The site on this bacterial lumazine-binding protein poses a mixed chemical problem. Nonpolar side chains lie among acids and amides across a helix, several strands and their loops, so an antibody must cover greasy surface while still satisfying the polar groups beside it.

Target sequence: MSIEEKIEQVIDDLIQTATTYDISKLDNIYHDKLKVVMIDIDDNVNIADKETFKNIFKSKKEAGDPPMNTWAKYHKIDVDGTNAHVLLSRKNNLSGVNQILTLSIDLLFEDNRWQVIREVIFLRPDLE

Starting antibody Fv: VH: DVQLVESGGGLVQPGGSLRLSCTVSGIDINLYAYTWVRQAPGKGLEYIGYIDSNSNTEYADSVKGRFTISKDTSKNTVYLQMNSLRAEDTAVYYCARIGSFFGTFDLWGQGTLVTVSS VL: DIQMTQSPSTLSASVGDRVTITCQSSQNIYGGNLLSWYQQKPGKAPKLLIYWASSLQSGVPSRFSGSGSGTEFTLTISSLQPDDFATYYCAGLHGSFSLTFGQGTKLEIK

HC and LC mark the antibody's heavy and light chains, and unprefixed residues belong to the target. Numbering is sequential along each chain. All structures and outcomes here are predicted by computation, and none has been measured.

## Mutant 1

HC S100Q, in CDR-H3, leaves predicted binding about the same. Serine hydrogen-bonds to D40, whereas glutamine only rests against it. New contacts, HC Y32 with I41 and HC F102 with L94, may compensate. The parent sequence, meaning the best design so far, is retained.

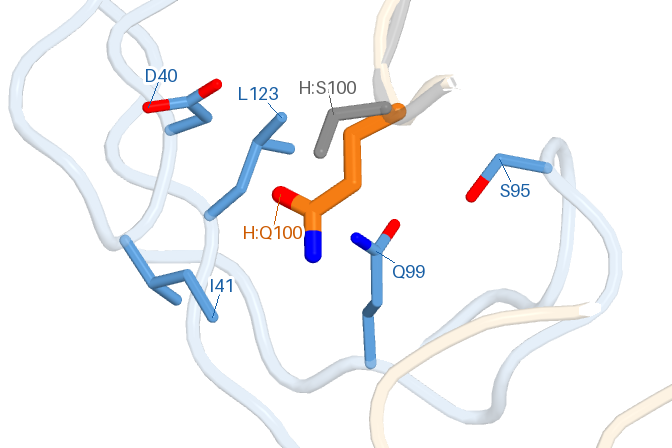
HC S100Q near D40 and I41, with the old side chain gray, the new one orange and target residues blue. Here and below, any dashes link polar atoms that lie close in one sampled model; the text follows the consensus of the predictions, so the two can differ.

## Mutant 2

HC N54D, in CDR-H2, ranks level with the parent sequence and is not adopted. Amide and carboxylate are similar in size, and either hydrogen-bonds to N98.

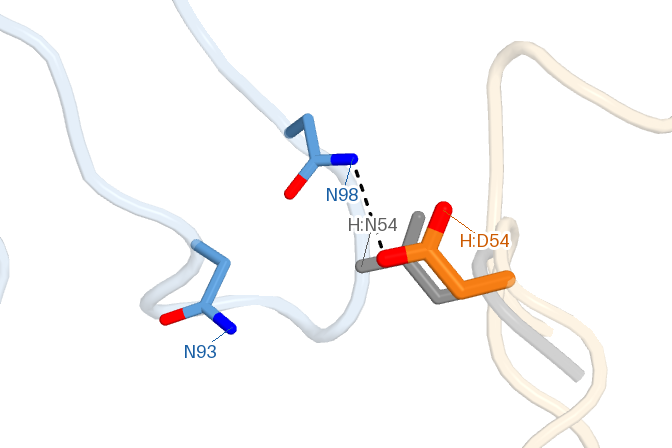
HC N54D beside N93 and N98.

## Mutant 3

HC F101W + LC Y51V + LC F97R is a poorer predicted binder. HC F101 lies against M38, D40, N44, V45, N46 and L123; the bulkier tryptophan meets only M38 and L94, suggesting a poor fit. Valine loses the framework tyrosine's hydrogen bond to N46, while arginine in CDR-L3 trades packing on S95 and G96 for a bond to the S95 backbone. Their separate costs are unknown.

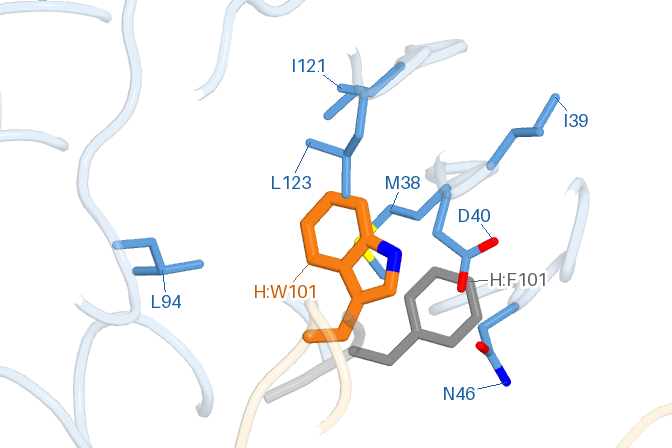
HC F101W among M38, D40, L94 and L123.

## Mutant 4

LC Y30L, in CDR-L1, makes no appreciable difference to the ranking, so tyrosine stays. Leucine still covers helix residues S59 and E62 but loses A63. New CDR-H3 contacts with L94 and S95 may offset that loss.

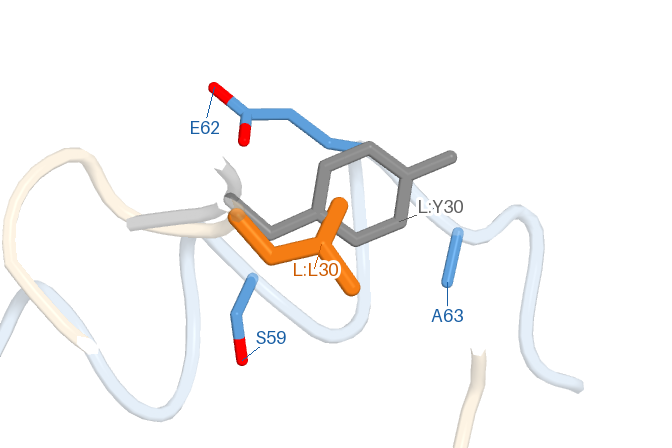
LC Y30L with S59, E62 and A63.

## Mutant 5

HC L31A, in CDR-H1, is predicted to boost binding and enters the parent sequence. Leucine touches P125 and L127, alanine only P125. However, HC D28 now meets L127 and HC F102 reaches I56, so the smaller side chain may let the loops settle more favorably.

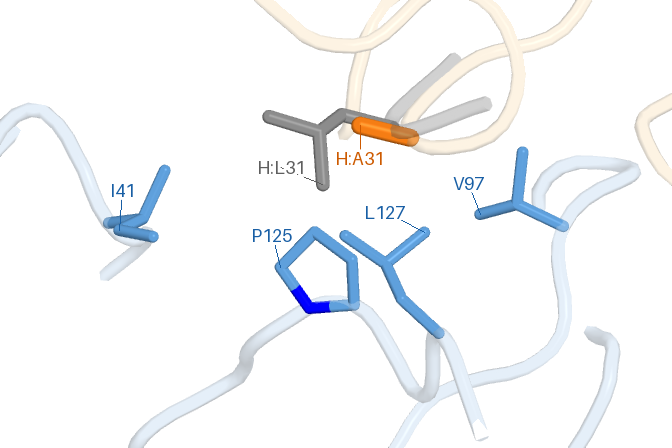
HC L31A near P125 and L127.

## Mutant 6

With HC S53T + LC Y51F + LC S55T, the modelled interface deteriorates. HC T53 keeps the backbone-to-backbone hydrogen bond with G96 but lacks serine's additional bond there. LC F51 still touches N46 but has no hydroxyl to bond with it, and LC position 55 remains peripheral. The two missing bonds plausibly contribute.

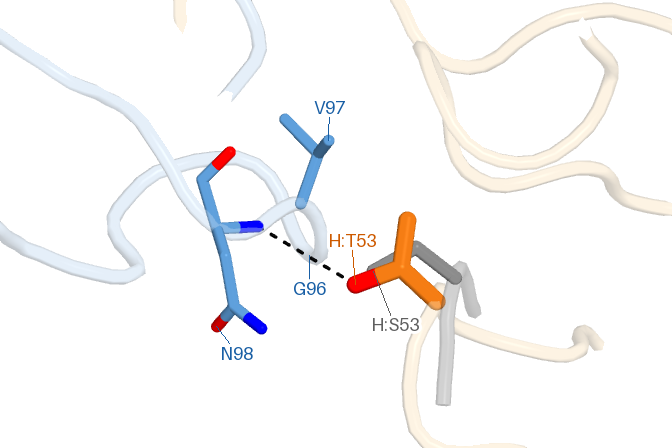
HC S53T beside G96, V97 and N98.

## Mutant 7

HC R97W + HC G99N + LC Y51H ranks far lower. In the parent sequence, the two CDR-H3 residues only graze D42 and S95, respectively, while LC Y51 bonds to N46. Added bulk might distort the loop, but the mutant cannot be placed reliably, so its contacts offer no explanation.

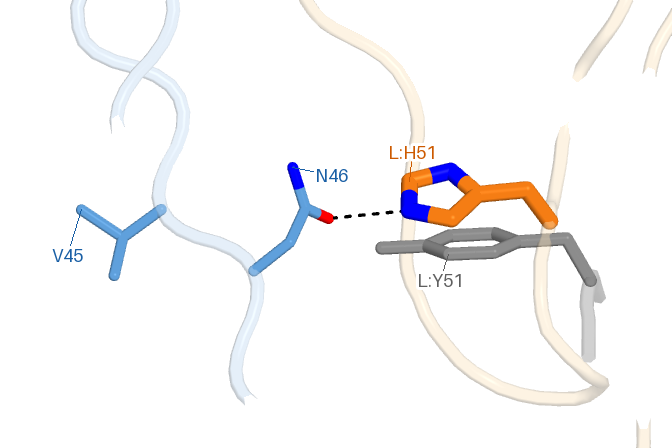
LC Y51H with V45 and N46.

## Mutant 8

HC N54T + LC N33L is predicted to bind worse. The asparagines hydrogen-bond to N98 and N55, respectively; threonine scarcely reaches N98, and leucine finds no steady partner. LC Y30 also loses its hold on the helix, suggesting that these amides help position the loops.

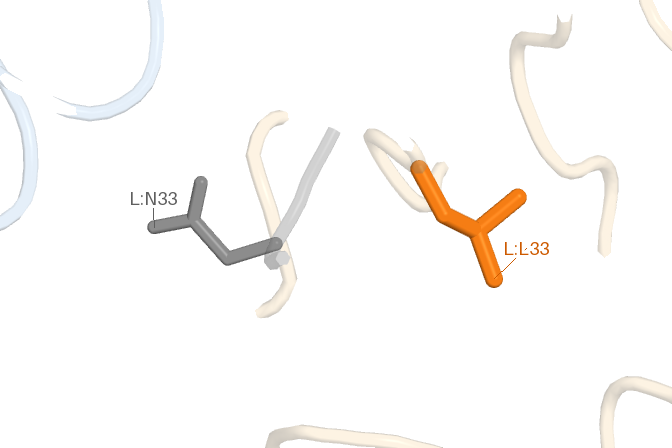
LC N33L, with the designs superposed and no target residue close enough to draw.

## Mutant 9

HC N54D + LC L34F + LC S55R is a better predicted binder and becomes the parent sequence. Where leucine merely brushes the helix, LC F34 packs against N55, I56 and S59. In CDR-L2, the longer LC R55 turns a glancing contact into hydrogen bonds with N46 and the I47 backbone, although LC Y51 loses its own bond to N46. HC D54 still bonds to N98. Since that mutation is neutral alone in mutant 2, the gain probably involves one or both LC changes.

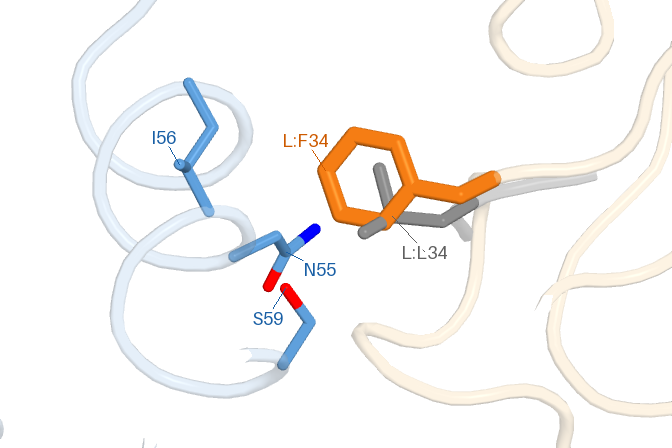
LC L34F with N55, I56 and S59.

## Mutant 10

HC D28P + HC A33L + LC G31E is predicted to diminish binding greatly. Proline preserves the L127 contact. Leucine extends from G96 onto V97, but HC D52 loses its G96 packing and HC S53 its backbone bond there, perhaps through crowding. Glutamate gives up glycine's backbone bonds to N55 and E62, forming a salt bridge with K58 while approaching the like charge of E51.

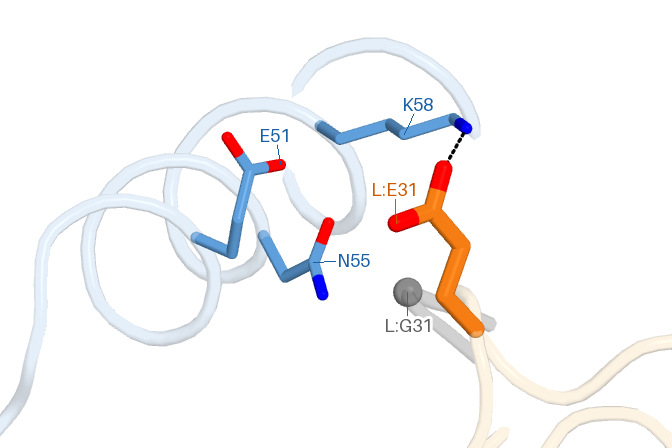
LC G31E near E51, N55 and K58, with the designs superposed.

## Mutant 11

HC Y32F + LC Y30L is a much poorer predicted binder. The antibody docks differently: HC position 32 leaves the fringes of I41, D42 and V97 for E62 and A63, which LC Y30 formerly covered, and LC L30 lands on T52. LC Y30L alone is tolerated in an earlier background, so suspicion falls on the lost HC hydroxyl or on the combination.

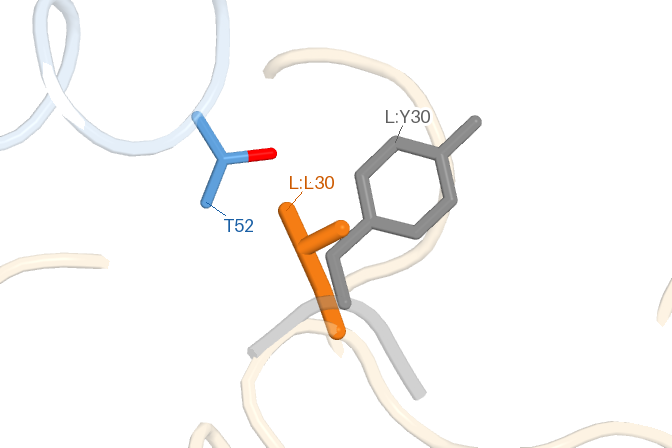
LC Y30L near T52, with the designs superposed.

## Mutant 12

HC Y32I + HC I98L ranks lower. The binding orientation again changes, with HC I32 lying against E62 and A63. HC position 98 shifts from skimming S95 to skimming that same pair. HC Y32 may help orient the antibody despite its light contacts, though its effect is not isolated.

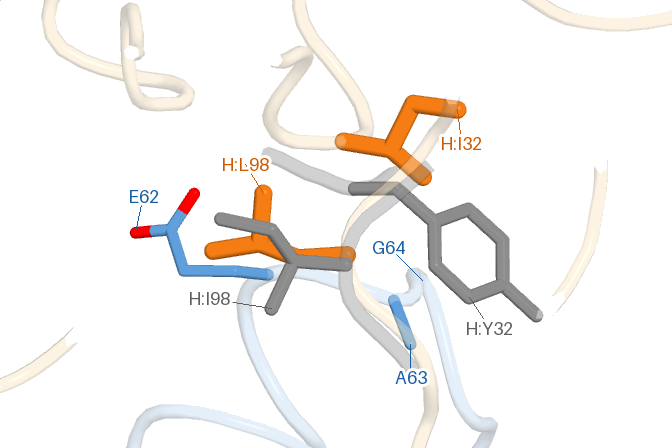
HC Y32I + HC I98L near E62, A63 and G64, with the designs superposed.

## Mutant 13

HC Y32F + LC Y30W is predicted to bind far worse. Neither new ring holds a steady contact, so LC Y30's packing on the helix goes unreplaced. HC A33 and HC S53 also lose contacts with G96. Aromatic character alone seems insufficient for this pair.

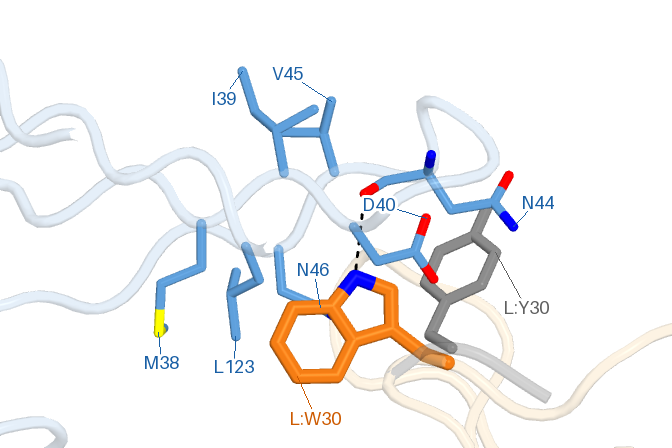
LC Y30W with M38, D40, N46 and L123, with the designs superposed.

## Mutant 14

With LC S96L, in CDR-L3, the modelled interface deteriorates sharply. Serine hydrogen-bonds to D65, whereas leucine only grazes D65 and K60, and HC F102 loses K60. This single mutation suggests that the carboxylate needs a small hydrogen-bond donor beside it, a role that a hydrocarbon cannot fill.

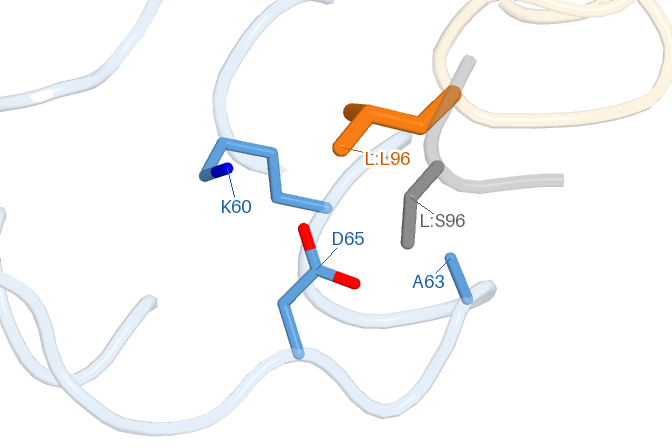
LC S96L near K60, A63 and D65.

## Mutant 15

HC A31L + HC D54N + LC Y30K ranks much lower. Restoring leucine takes L127 back from HC D28, undoing a favorable mutation, while asparagine keeps the N98 bond. Lysine touches E62 and bonds to its backbone but lacks tyrosine's coverage of S59 and A63. Both the leucine and the lysine may contribute.

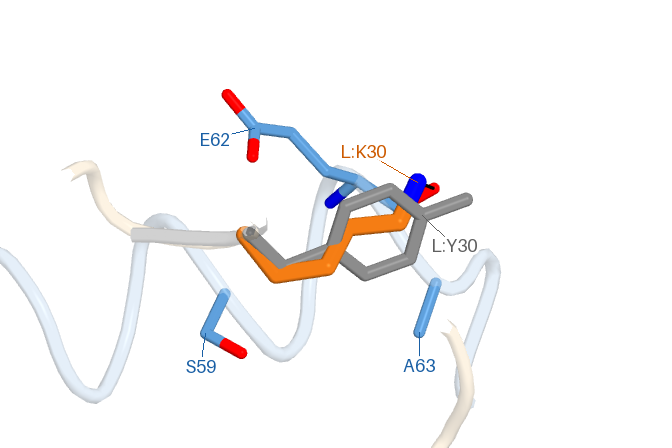
LC Y30K with S59, E62 and A63.

## Mutant 16

HC T104Y + LC S54N is predicted to bind better and is carried forward. Neither position, in CDR-H3 and CDR-L2 respectively, touches the target steadily before or after. HC F102 exchanges S59 for I56 and S95, which hints at an indirect effect on loop shape, but the contacts do not settle the cause.

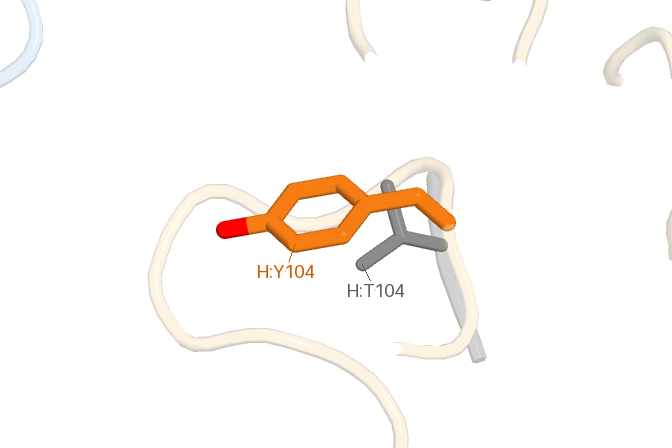
HC T104Y, with no target residue close enough to draw.

## What the predictions favor

The best design, mutant 16, ranks far higher than the start. It carries HC L31A + HC N54D + HC T104Y + LC L34F + LC S54N + LC S55R.

Final sequence: VH: DVQLVESGGGLVQPGGSLRLSCTVSGIDINAYAYTWVRQAPGKGLEYIGYIDSDSNTEYADSVKGRFTISKDTSKNTVYLQMNSLRAEDTAVYYCARIGSFFGYFDLWGQGTLVTVSS VL: DIQMTQSPSTLSASVGDRVTITCQSSQNIYGGNFLSWYQQKPGKAPKLLIYWANRLQSGVPSRFSGSGSGTEFTLTISSLQPDDFATYYCAGLHGSFSLTFGQGTKLEIK

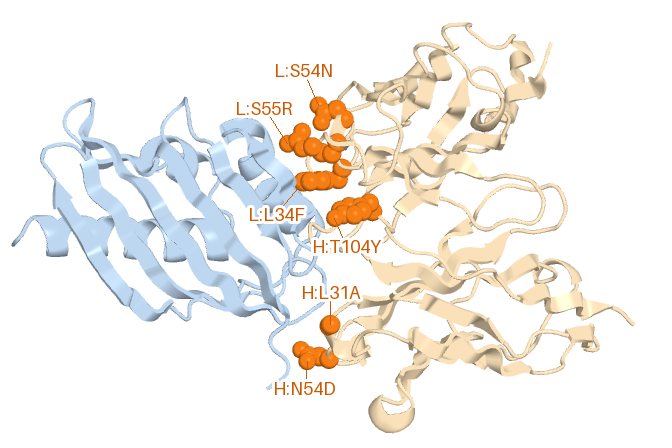
The final complex, with the target pale blue, the antibody pale orange and mutated side chains as orange spheres.

The predictions favor aromatic cover across the strands and helix: HC F101 on M38 and L123, LC W52 on M38 and I56, HC F102 between I56 and L94, and LC Y30 and LC F34 along the helix.

Around these rings, they favor matched polar partners, most clearly LC S96 for D65. HC S53 bonds to G96, aspartate or asparagine at HC position 54 to N98, LC N33 to N55, and LC R55 to N46 and I47. Small residues appear to suit close approaches, notably HC A31 and, less certainly, HC A33 and LC G31.

The models argue against replacing hydrogen-bonding side chains with leucine and, on the evidence of combined mutations only, against crowding the G96 loop, enlarging HC F101 or replacing HC Y32.